The surface this binder covers is a largely hydrophobic stretch of β-strands and neighbouring helices, bordered by polar and charged residues, on a CmcI family methyltransferase from Flavobacteriaceae.

Target sequence: MKNPLKGGESLRMWKKYFQFAKIFSIDIHDKSALQEQNIKIFKGNQVDKDFLEDVCNEIGEIDIVIDDGSHMNEHVIESFKILFPKLKDGGIYVVEDTQTSYWEHYGGDSKDLRNPKTMMNFFKSFTDSLNNQEFIIPNYEQTYFDKKIVSMHFYHNLIFIYKGNNNEKSNIVVDNKL

Starting minibinder, 73 residues: MIMFLRREEVIEGGEEEIREDLRELEEDDDDDDEELKEFLERILESPEDNFSEVFFLFFVRDGDEFRRRFRFR

Folding the sequences together gives this model.
Amino acid sequence: MKNPLKGGESLRMWKKYFQFAKIFSIDIHDKSALQEQNIKIFKGNQVDKDFLEDVCNEIGEIDIVIDDGSHMNEHVIESFKILFPKLKDGGIYVVEDTQTSYWEHYGGDSKDLRNPKTMMNFFKSFTDSLNNQEFIIPNYEQTYFDKKIVSMHFYHNLIFIYKGNNNEKSNIVVDNKL
Amino acid sequence: MIMFLRREEVIEGGEEEIREDLRELEEDDDDDDEELKEFLERILESPEDNFSEVFFLFFVRDGDEFRRRFRFR
Repeated sequence: MKNPLKGGESLRMWKKYFQFAKIFSIDIHDKSALQEQNIKIFKGNQVDKDFLEDVCNEIGEIDIVIDDGSHMNEHVIESFKILFPKLKDGGIYVVEDTQTSYWEHYGGDSKDLRNPKTMMNFFKSFTDSLNNQEFIIPNYEQTYFDKKIVSMHFYHNLIFIYKGNNNEKSNIVVDNKL
Repeated sequence: MIMFLRREEVIEGGEEEIREDLRELEEDDDDDDEELKEFLERILESPEDNFSEVFFLFFVRDGDEFRRRFRFR
């Protein structure tokens, strides 16, 4: 670990913006020196499922998750799959610094913008999930994300995913059949 | 670093801490803090109803300064 105090300024800024929130974080390095009242930091790996489950169980209800971690495409995708289900309905999942979707050293790809292994294409695929009740597909079964993603906002280097109940019926299609 | 925010209905120092932060920001007269000041004022007016909406406004609609500051911090 290079600087055990790195990240403290960001956490204190978040505390100012979220006066009615308790802040929890995870870092692969020991950041215990940054802990203070209403800021708790766990040491562990963002793709260690058992660790993430233990952290989420200790936190309880989670209103906002912000992934400003490794920025590795595989890590972002895996963390989302583990953590988004832990988010409260009405909550927001944030992915920061998504430019690494295009950078090869982070597992991204600028040569094939449709590479399915990149985080950007992973998140873009949920635009279909938003509209899953319009599919004409025999015996279609809704996925978890079909049911729980209600909107997404893509900005330069930033993605917001809103959790809720995506249950508005199609005006025309019934049971994914015409 | 992955961060998790859990809303608390009761936080030690709650409303009074926010009022103290607002006084400090007004004395500093720093233009970079105007969005934070506005955010804190909205929380005081309707803390329960504004949490997600104010987050959306400052990070998605009106918060280019917040996003820029976080990327450089």

All structures here are computed, and every verdict on binding comes from scoring them, not from measurement. Each step mutates the working design, the best binder so far. At first this is the starting sequence, which the model cannot place reliably on the target.

Q: What do F4->I in the binder's strand and R6->Y, R71->M and R73->L in its loops do?

A: The variant is predicted to bind worse. Three positive charges give way to greasier side chains, but neither version has a dependable pose, so contacts cannot explain the drop.

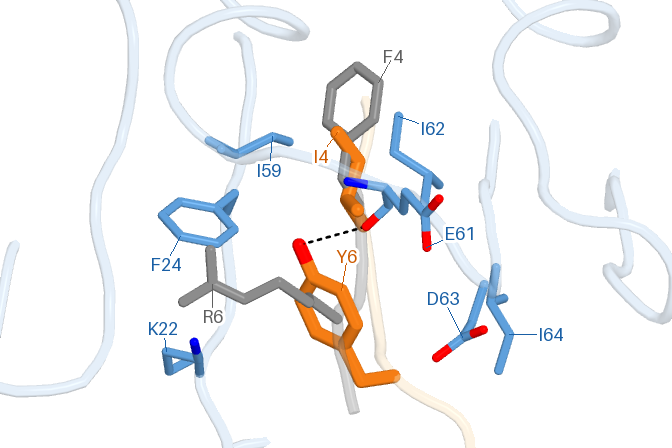
F4->I and R6->Y near target K22, F24, I59 and D63, with old side chains gray, new ones orange and target residues blue. Here and below, any dashes link polar atoms that lie close in one sampled model; the discussion ignores those that don't recur across predictions.

Q: What about E12->R in helix 1 with F56->K in helix 3?

A: Predicted affinity is about the same. Reversing one charge and replacing a ring with another charge leaves the binder's placement uncertain.

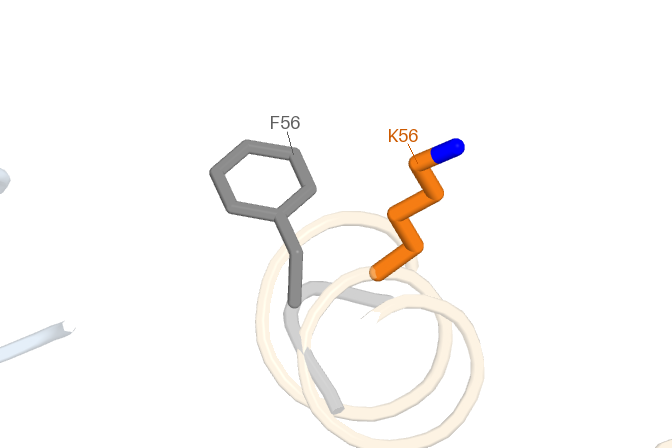
F56->K, with no target residue near enough to draw.

Q: How do L5->R in the strand, E17->L and D21->Q in helix 1, and R69->D in helix 4 fare?

A: They score below the working design. Charge is redistributed across the binder, with no reliable interface to show which change matters.

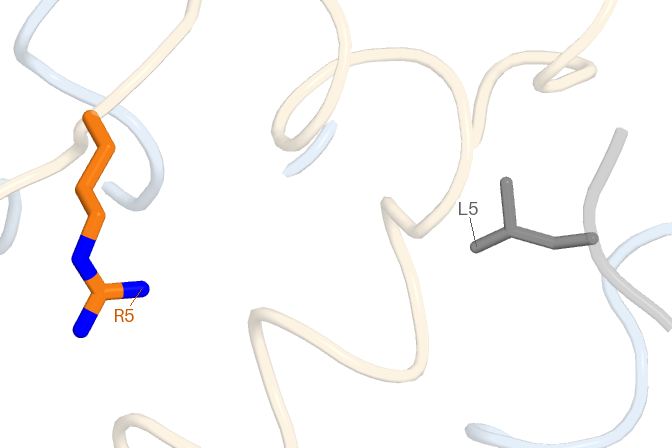
L5->R, with no target residue within drawing range.

Q: Does G13->A in helix 1 with F59->L in helix 3 make a difference?

A: Predicted binding is essentially unchanged. Alanine generally suits helices better than glycine, and leucine keeps position 59 hydrophobic, but the binder still does not settle.

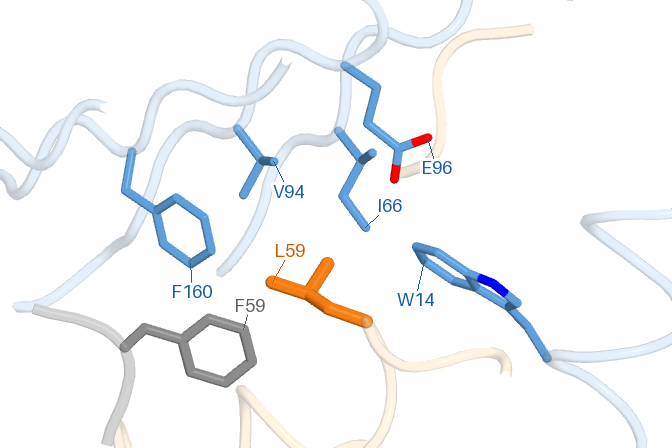
F59->L beside target W14, I66, V94, E96 and F160.

Q: What follows from I2->F in the strand and R67->K in helix 4?

A: The model rates this variant less likely to bind. One hydrophobic residue grows and a positive charge is retained; without a trustworthy pose, the cause is unknown.

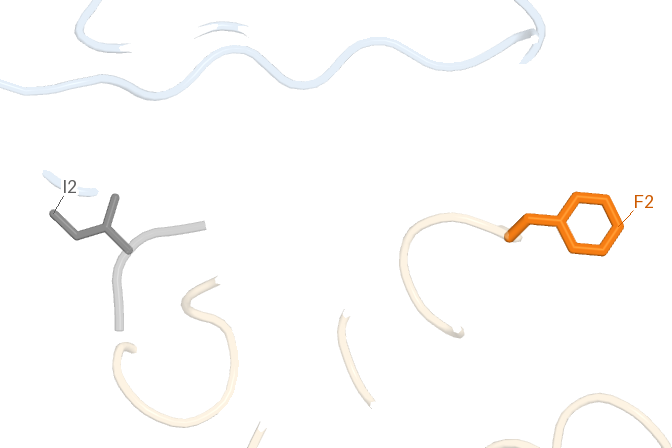
I2->F, with no target residue close enough to show.

Q: Suppose the mutations are R6->M in the loop after the strand, F55->L in helix 3, and R69->L and F70->H in helix 4?

A: Predicted affinity is lower. Two arginines and two phenylalanines are gone, and the binder remains unplaced, leaving no contacts to compare.

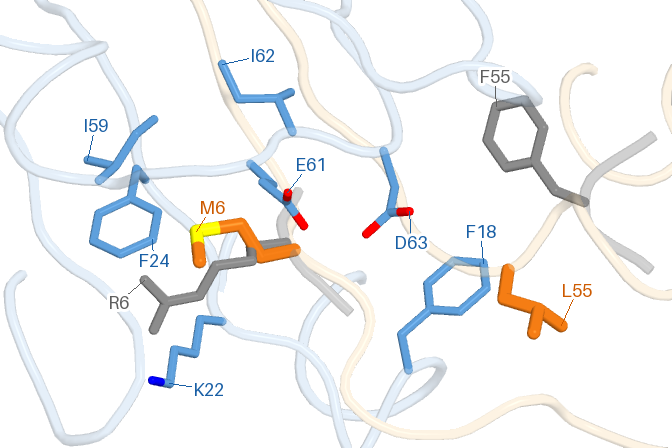
R6->M and F55->L with target F18, K22, F24 and D63.

Q: What comes of R7->K and E12->S in helix 1, L36->M in helix 2 and R71->F in the tail?

A: The variant scores level with the working design. Two conservative swaps and two charge removals yield no definite pose.

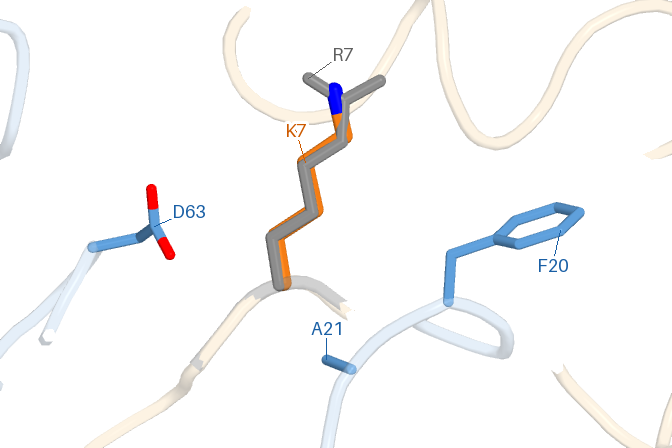
R7->K near target F20, A21 and D63.

Q: What happens with G13->A in helix 1, S52->D and F56->K in helix 3, and R61->D in the following loop?

A: This variant is predicted to bind far better and becomes the working design. A clear pose appears. Binder A13 rests against target Y17 and F18, binder D52 hydrogen-bonds to target Y162, and binder K56 hydrogen-bonds to target H153 and Y155 while lying against F160. Binder D61 makes no consistent contact.

Tyrosine and histidine offer polar groups that phenylalanine at 56 could not pair with, which may help fix the orientation. Yet F56->K and G13->A each appeared earlier, with other partners, without a gain, so the credit belongs to the combination.

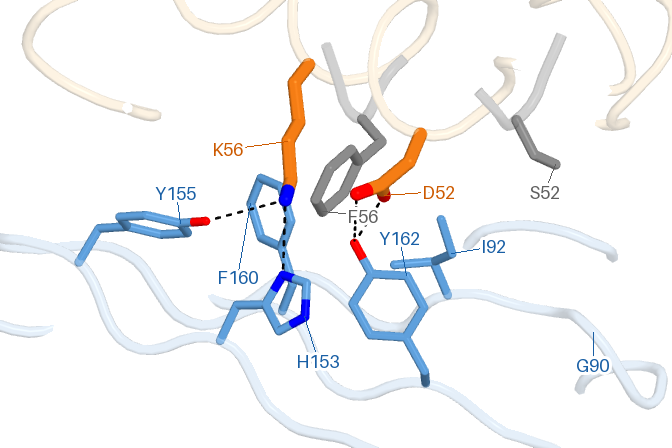
F56->K and S52->D with target H153, Y155, F160 and Y162.

Q: What do E17->R in helix 1, D52->A and F58->I in helix 3, and F70->G in helix 4 do?

A: Predicted affinity is far lower, and the pose becomes unreliable. Binder E17 lay against target Y17, binder F58 against target W14 and Y17, and binder F70 against target Y155, L158 and F160. Losing both rings probably weakens two packing sites, while alanine at 52 cannot keep the hydrogen bond to target Y162.

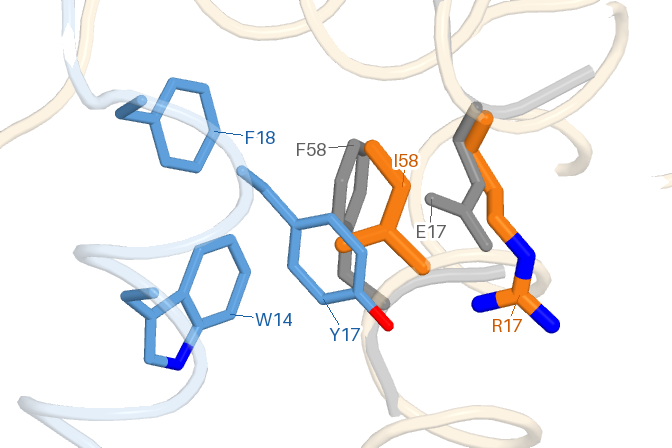
F58->I and E17->R near target W14, Y17 and F18.

Q: How does L5->F in the strand fare alongside F58->L in helix 3?

A: It scores below the working design. Binder F5 keeps leucine's contacts with target W14, I23 and I64 and adds F18 and I66, while binder L58 keeps target W14 but loses Y17. The pose shifts: binder F4 leaves target V55, and binder R6 gains a backbone hydrogen bond to target K22 but sits near its like charge. The added contacts apparently do not offset these costs.

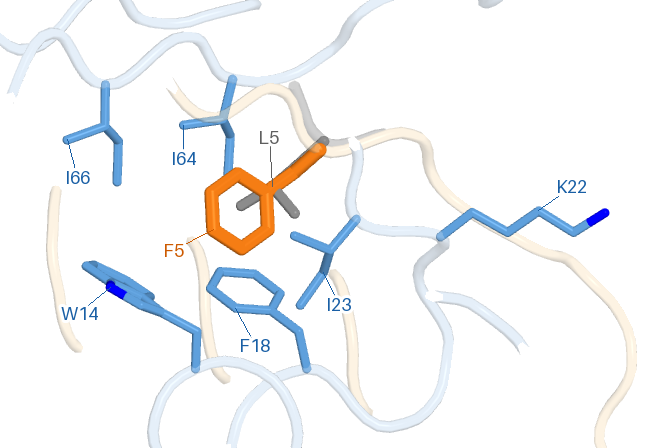
L5->F among target W14, F18, I23, I64 and I66.

Q: What about R7->G in helix 1 and F58->E in helix 3?

A: The model finds binding far less likely and no longer places the binder reliably. Binder R7 touched target D63 and hydrogen-bonded to it through the backbone; glycine removes the side chain and may loosen the helix. Glutamate at 58 seems a poor substitute for a ring against target W14 and Y17.

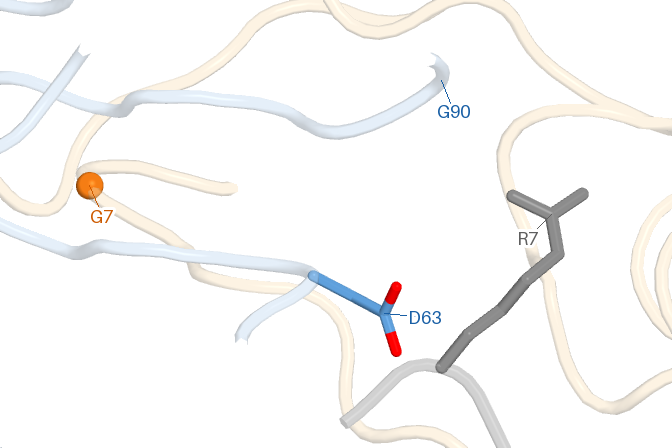
R7->G near target D63 and G90.

Q: Take M1->G in the strand, R23->E in helix 1, and K56->L and F59->L in helix 3. What results?

A: The variant is predicted to bind far worse, with no settled pose. Binder M1 touched target L11, S25, D27, K31 and I41, a reach glycine lacks. Leucine at 56 cannot make lysine's hydrogen bonds, and at 59 it may underfill the space against target V94, E96, L158 and F160. Binder R23 had no regular partner.

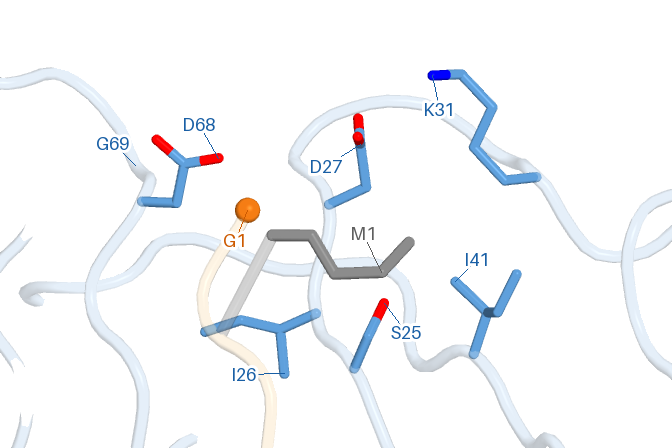
M1->G with target S25, D27, K31 and I41.

Q: How do I2->E and F4->P in the strand, R6->D just after it, and K56->L in helix 3 compare?

A: They score far below the working design, and the pose is lost. Binder I2 and F4 paired their backbones with target I26 and F24, and binder F4 nestled among target F24, I26, V55, I59, I62, V65 and L83. Proline lacks the amide hydrogen for such pairing, and glutamate at 2 would approach target D67. The side-chain hydrogen bonds of binder R6, to the backbone of target I59, and of binder K56 are also at stake.

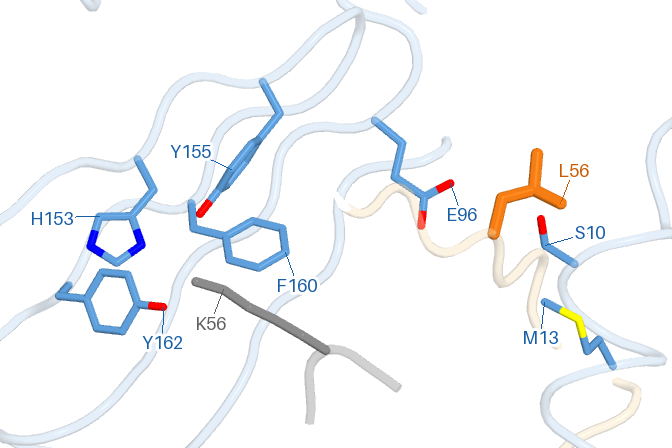
K56->L near target H153, Y155, F160 and Y162.

Q: What is the effect of F4->W in the strand with V10->M in helix 1?

A: Predicted affinity falls sharply, and placement becomes uncertain. Binder F4 filled the hydrophobic pocket just described, and binder V10 sat against target F18 and I64. Both replacements are larger, so crowding at either site is plausible.

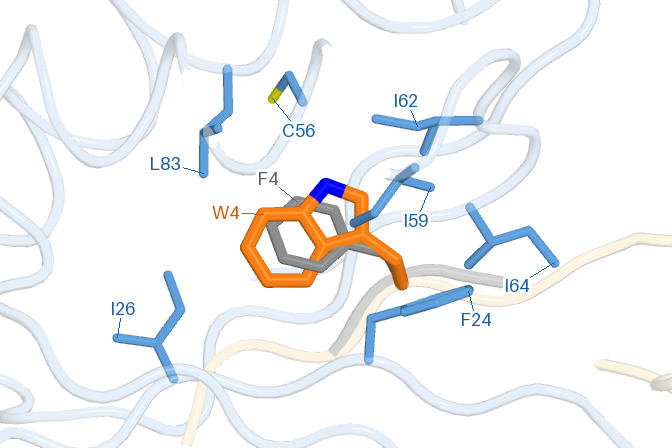
F4->W among target F24, I26, I59, I62 and L83.

Q: What about R6->G in the loop, with F55->T, K56->R and F59->I in helix 3?

A: Binding is far less likely, by the model, and no dependable pose remains. Binder F55 covered target I64, I66, I92 and V94, a greasy patch that small, polar threonine probably cannot fill. Position 59 also loses its ring, position 6 its hydrogen-bonding side chain, and arginine at 56 keeps the charge but changes the geometry.

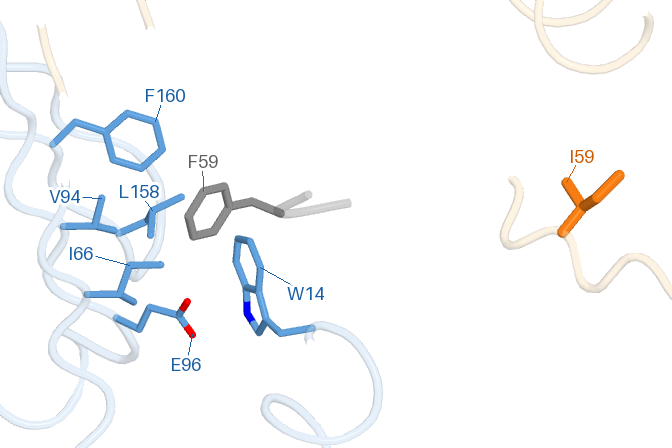
F59->I beside target V94, E96, L158 and F160.

Q: What do M3->L in the strand and R6->N in the adjoining loop do?

A: The variant is predicted to bind better and becomes the working design. Like methionine, binder L3 touches target W14 and pairs its backbone with target I66. Binder N6 gives up arginine's bond to target I59 and hydrogen-bonds to target D63 and, through its backbone, Y17.

The pose shifts: binder L5 gains target Y17 and I66 but loses I23, and binder M1 and I2 shed some packing. A short polar residue may suit this loop, though neither mutation is tested alone.

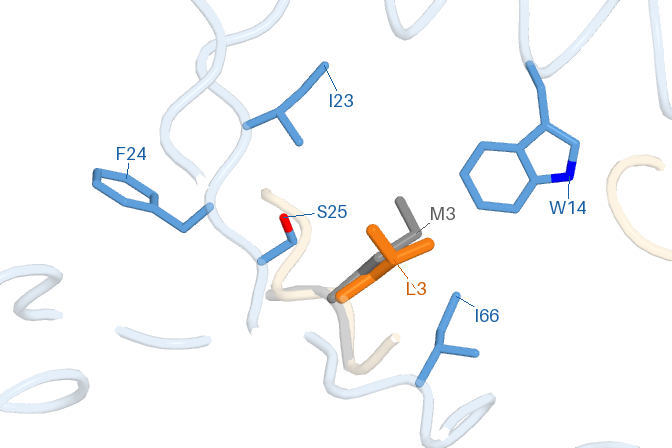
M3->L with target W14, I23, F24, S25 and I66.

Q: How do D21->K in helix 1, D31->E in a loop, and F51->W and F59->I in helix 3 fare?

A: They score far below the working design. Binder K21 escapes aspartate's like-charge neighbour, target E9, but loses contact with target L5. Position 31 has no steady contact either way, and binder W51 adds target G91 to I64 and I92. Where binder F59 pressed against target I66, V94, E96, L158 and F160, isoleucine only grazes W14, E96, L158 and F160. Binder N6 also loses both hydrogen bonds. Poorer filling at 59 is a plausible contributor.

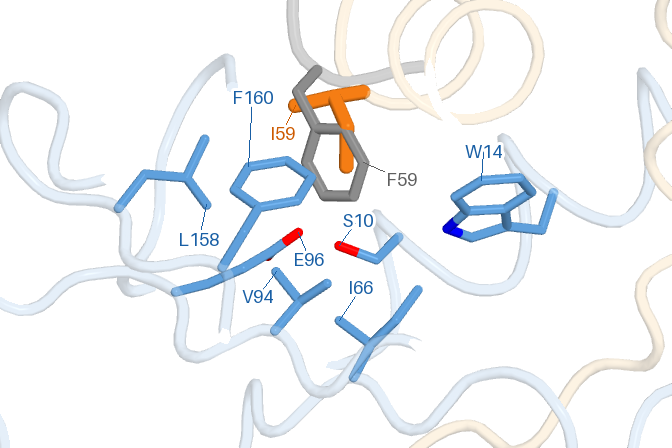
F59->I with target W14, I66, V94, L158 and F160.

Q: What comes of L5->I in the strand, E24->S in helix 1, V54->I in helix 3 and R69->H in helix 4?

A: Predicted binding is far worse, and the pose is no longer reliable. Binder L5 fitted among target W14, Y17, I64 and I66, where isoleucine's earlier branch may sit badly. Binder R69 lay against target Y155, binder V54 only brushed target M13, and binder E24 had no lasting contact. The contacts do not single out a cause.

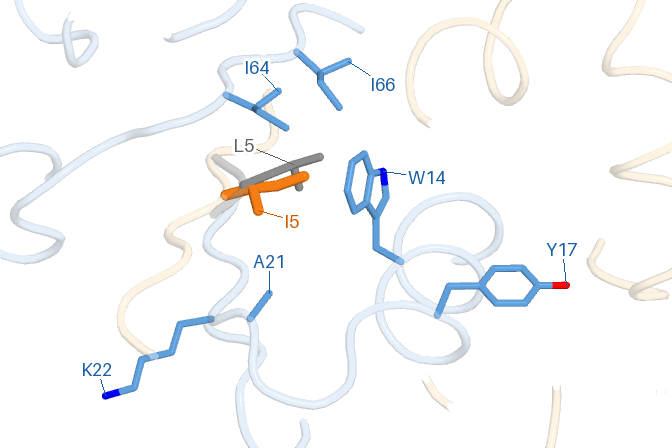
L5->I among target W14, Y17, I64 and I66.

The best design carries M3->L, R6->N, G13->A, S52->D, F56->K and R61->D. It has a confidently modelled interface and is predicted to bind far better than the start.

Final sequence: MILFLNREEVIEAGEEEIREDLRELEEDDDDDDEELKEFLERILESPEDNFDEVFKLFFVDDGDEFRRRFRFR

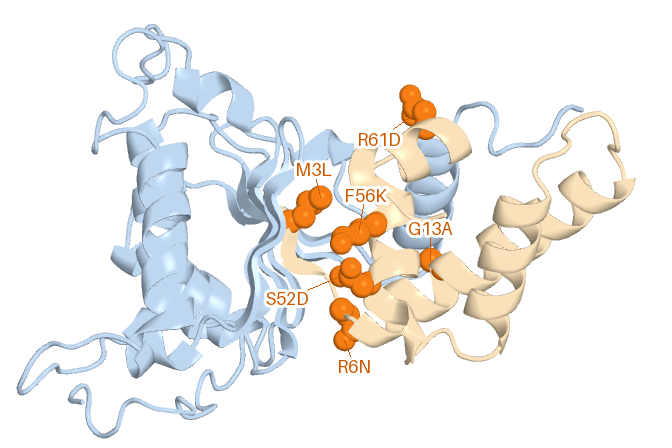
The final complex, with the target pale blue, the binder pale orange and side chains that differ from the start as orange spheres.

The predictions favor a binder whose first five residues form a strand pairing with the target's backbone at F24, I26, I64, I66 and D68. They favor phenylalanine at binder position 4 for the hydrophobic pocket, leucine at 3 and 5 against target W14, and asparagine at 6 for target D63. Phenylalanines at binder 55, 58, 59 and 70 cover the nonpolar surface around target W14, Y17, I66, V94, L158 and F160.

At the rim, they favor aspartate at binder 52 and lysine at 56, bonded to target Y162, H153 and Y155. Alanine at binder 13 fits against target Y17, while glutamates at binder 17 and 20 pair with target K16, the former also with R12.

The model disfavors variants that put proline or charge in the strand, enlarge snug hydrophobic residues, shrink the interface phenylalanines or remove the rim's hydrogen bonds. Since every step combines mutations, these preferences for individual positions remain inferences.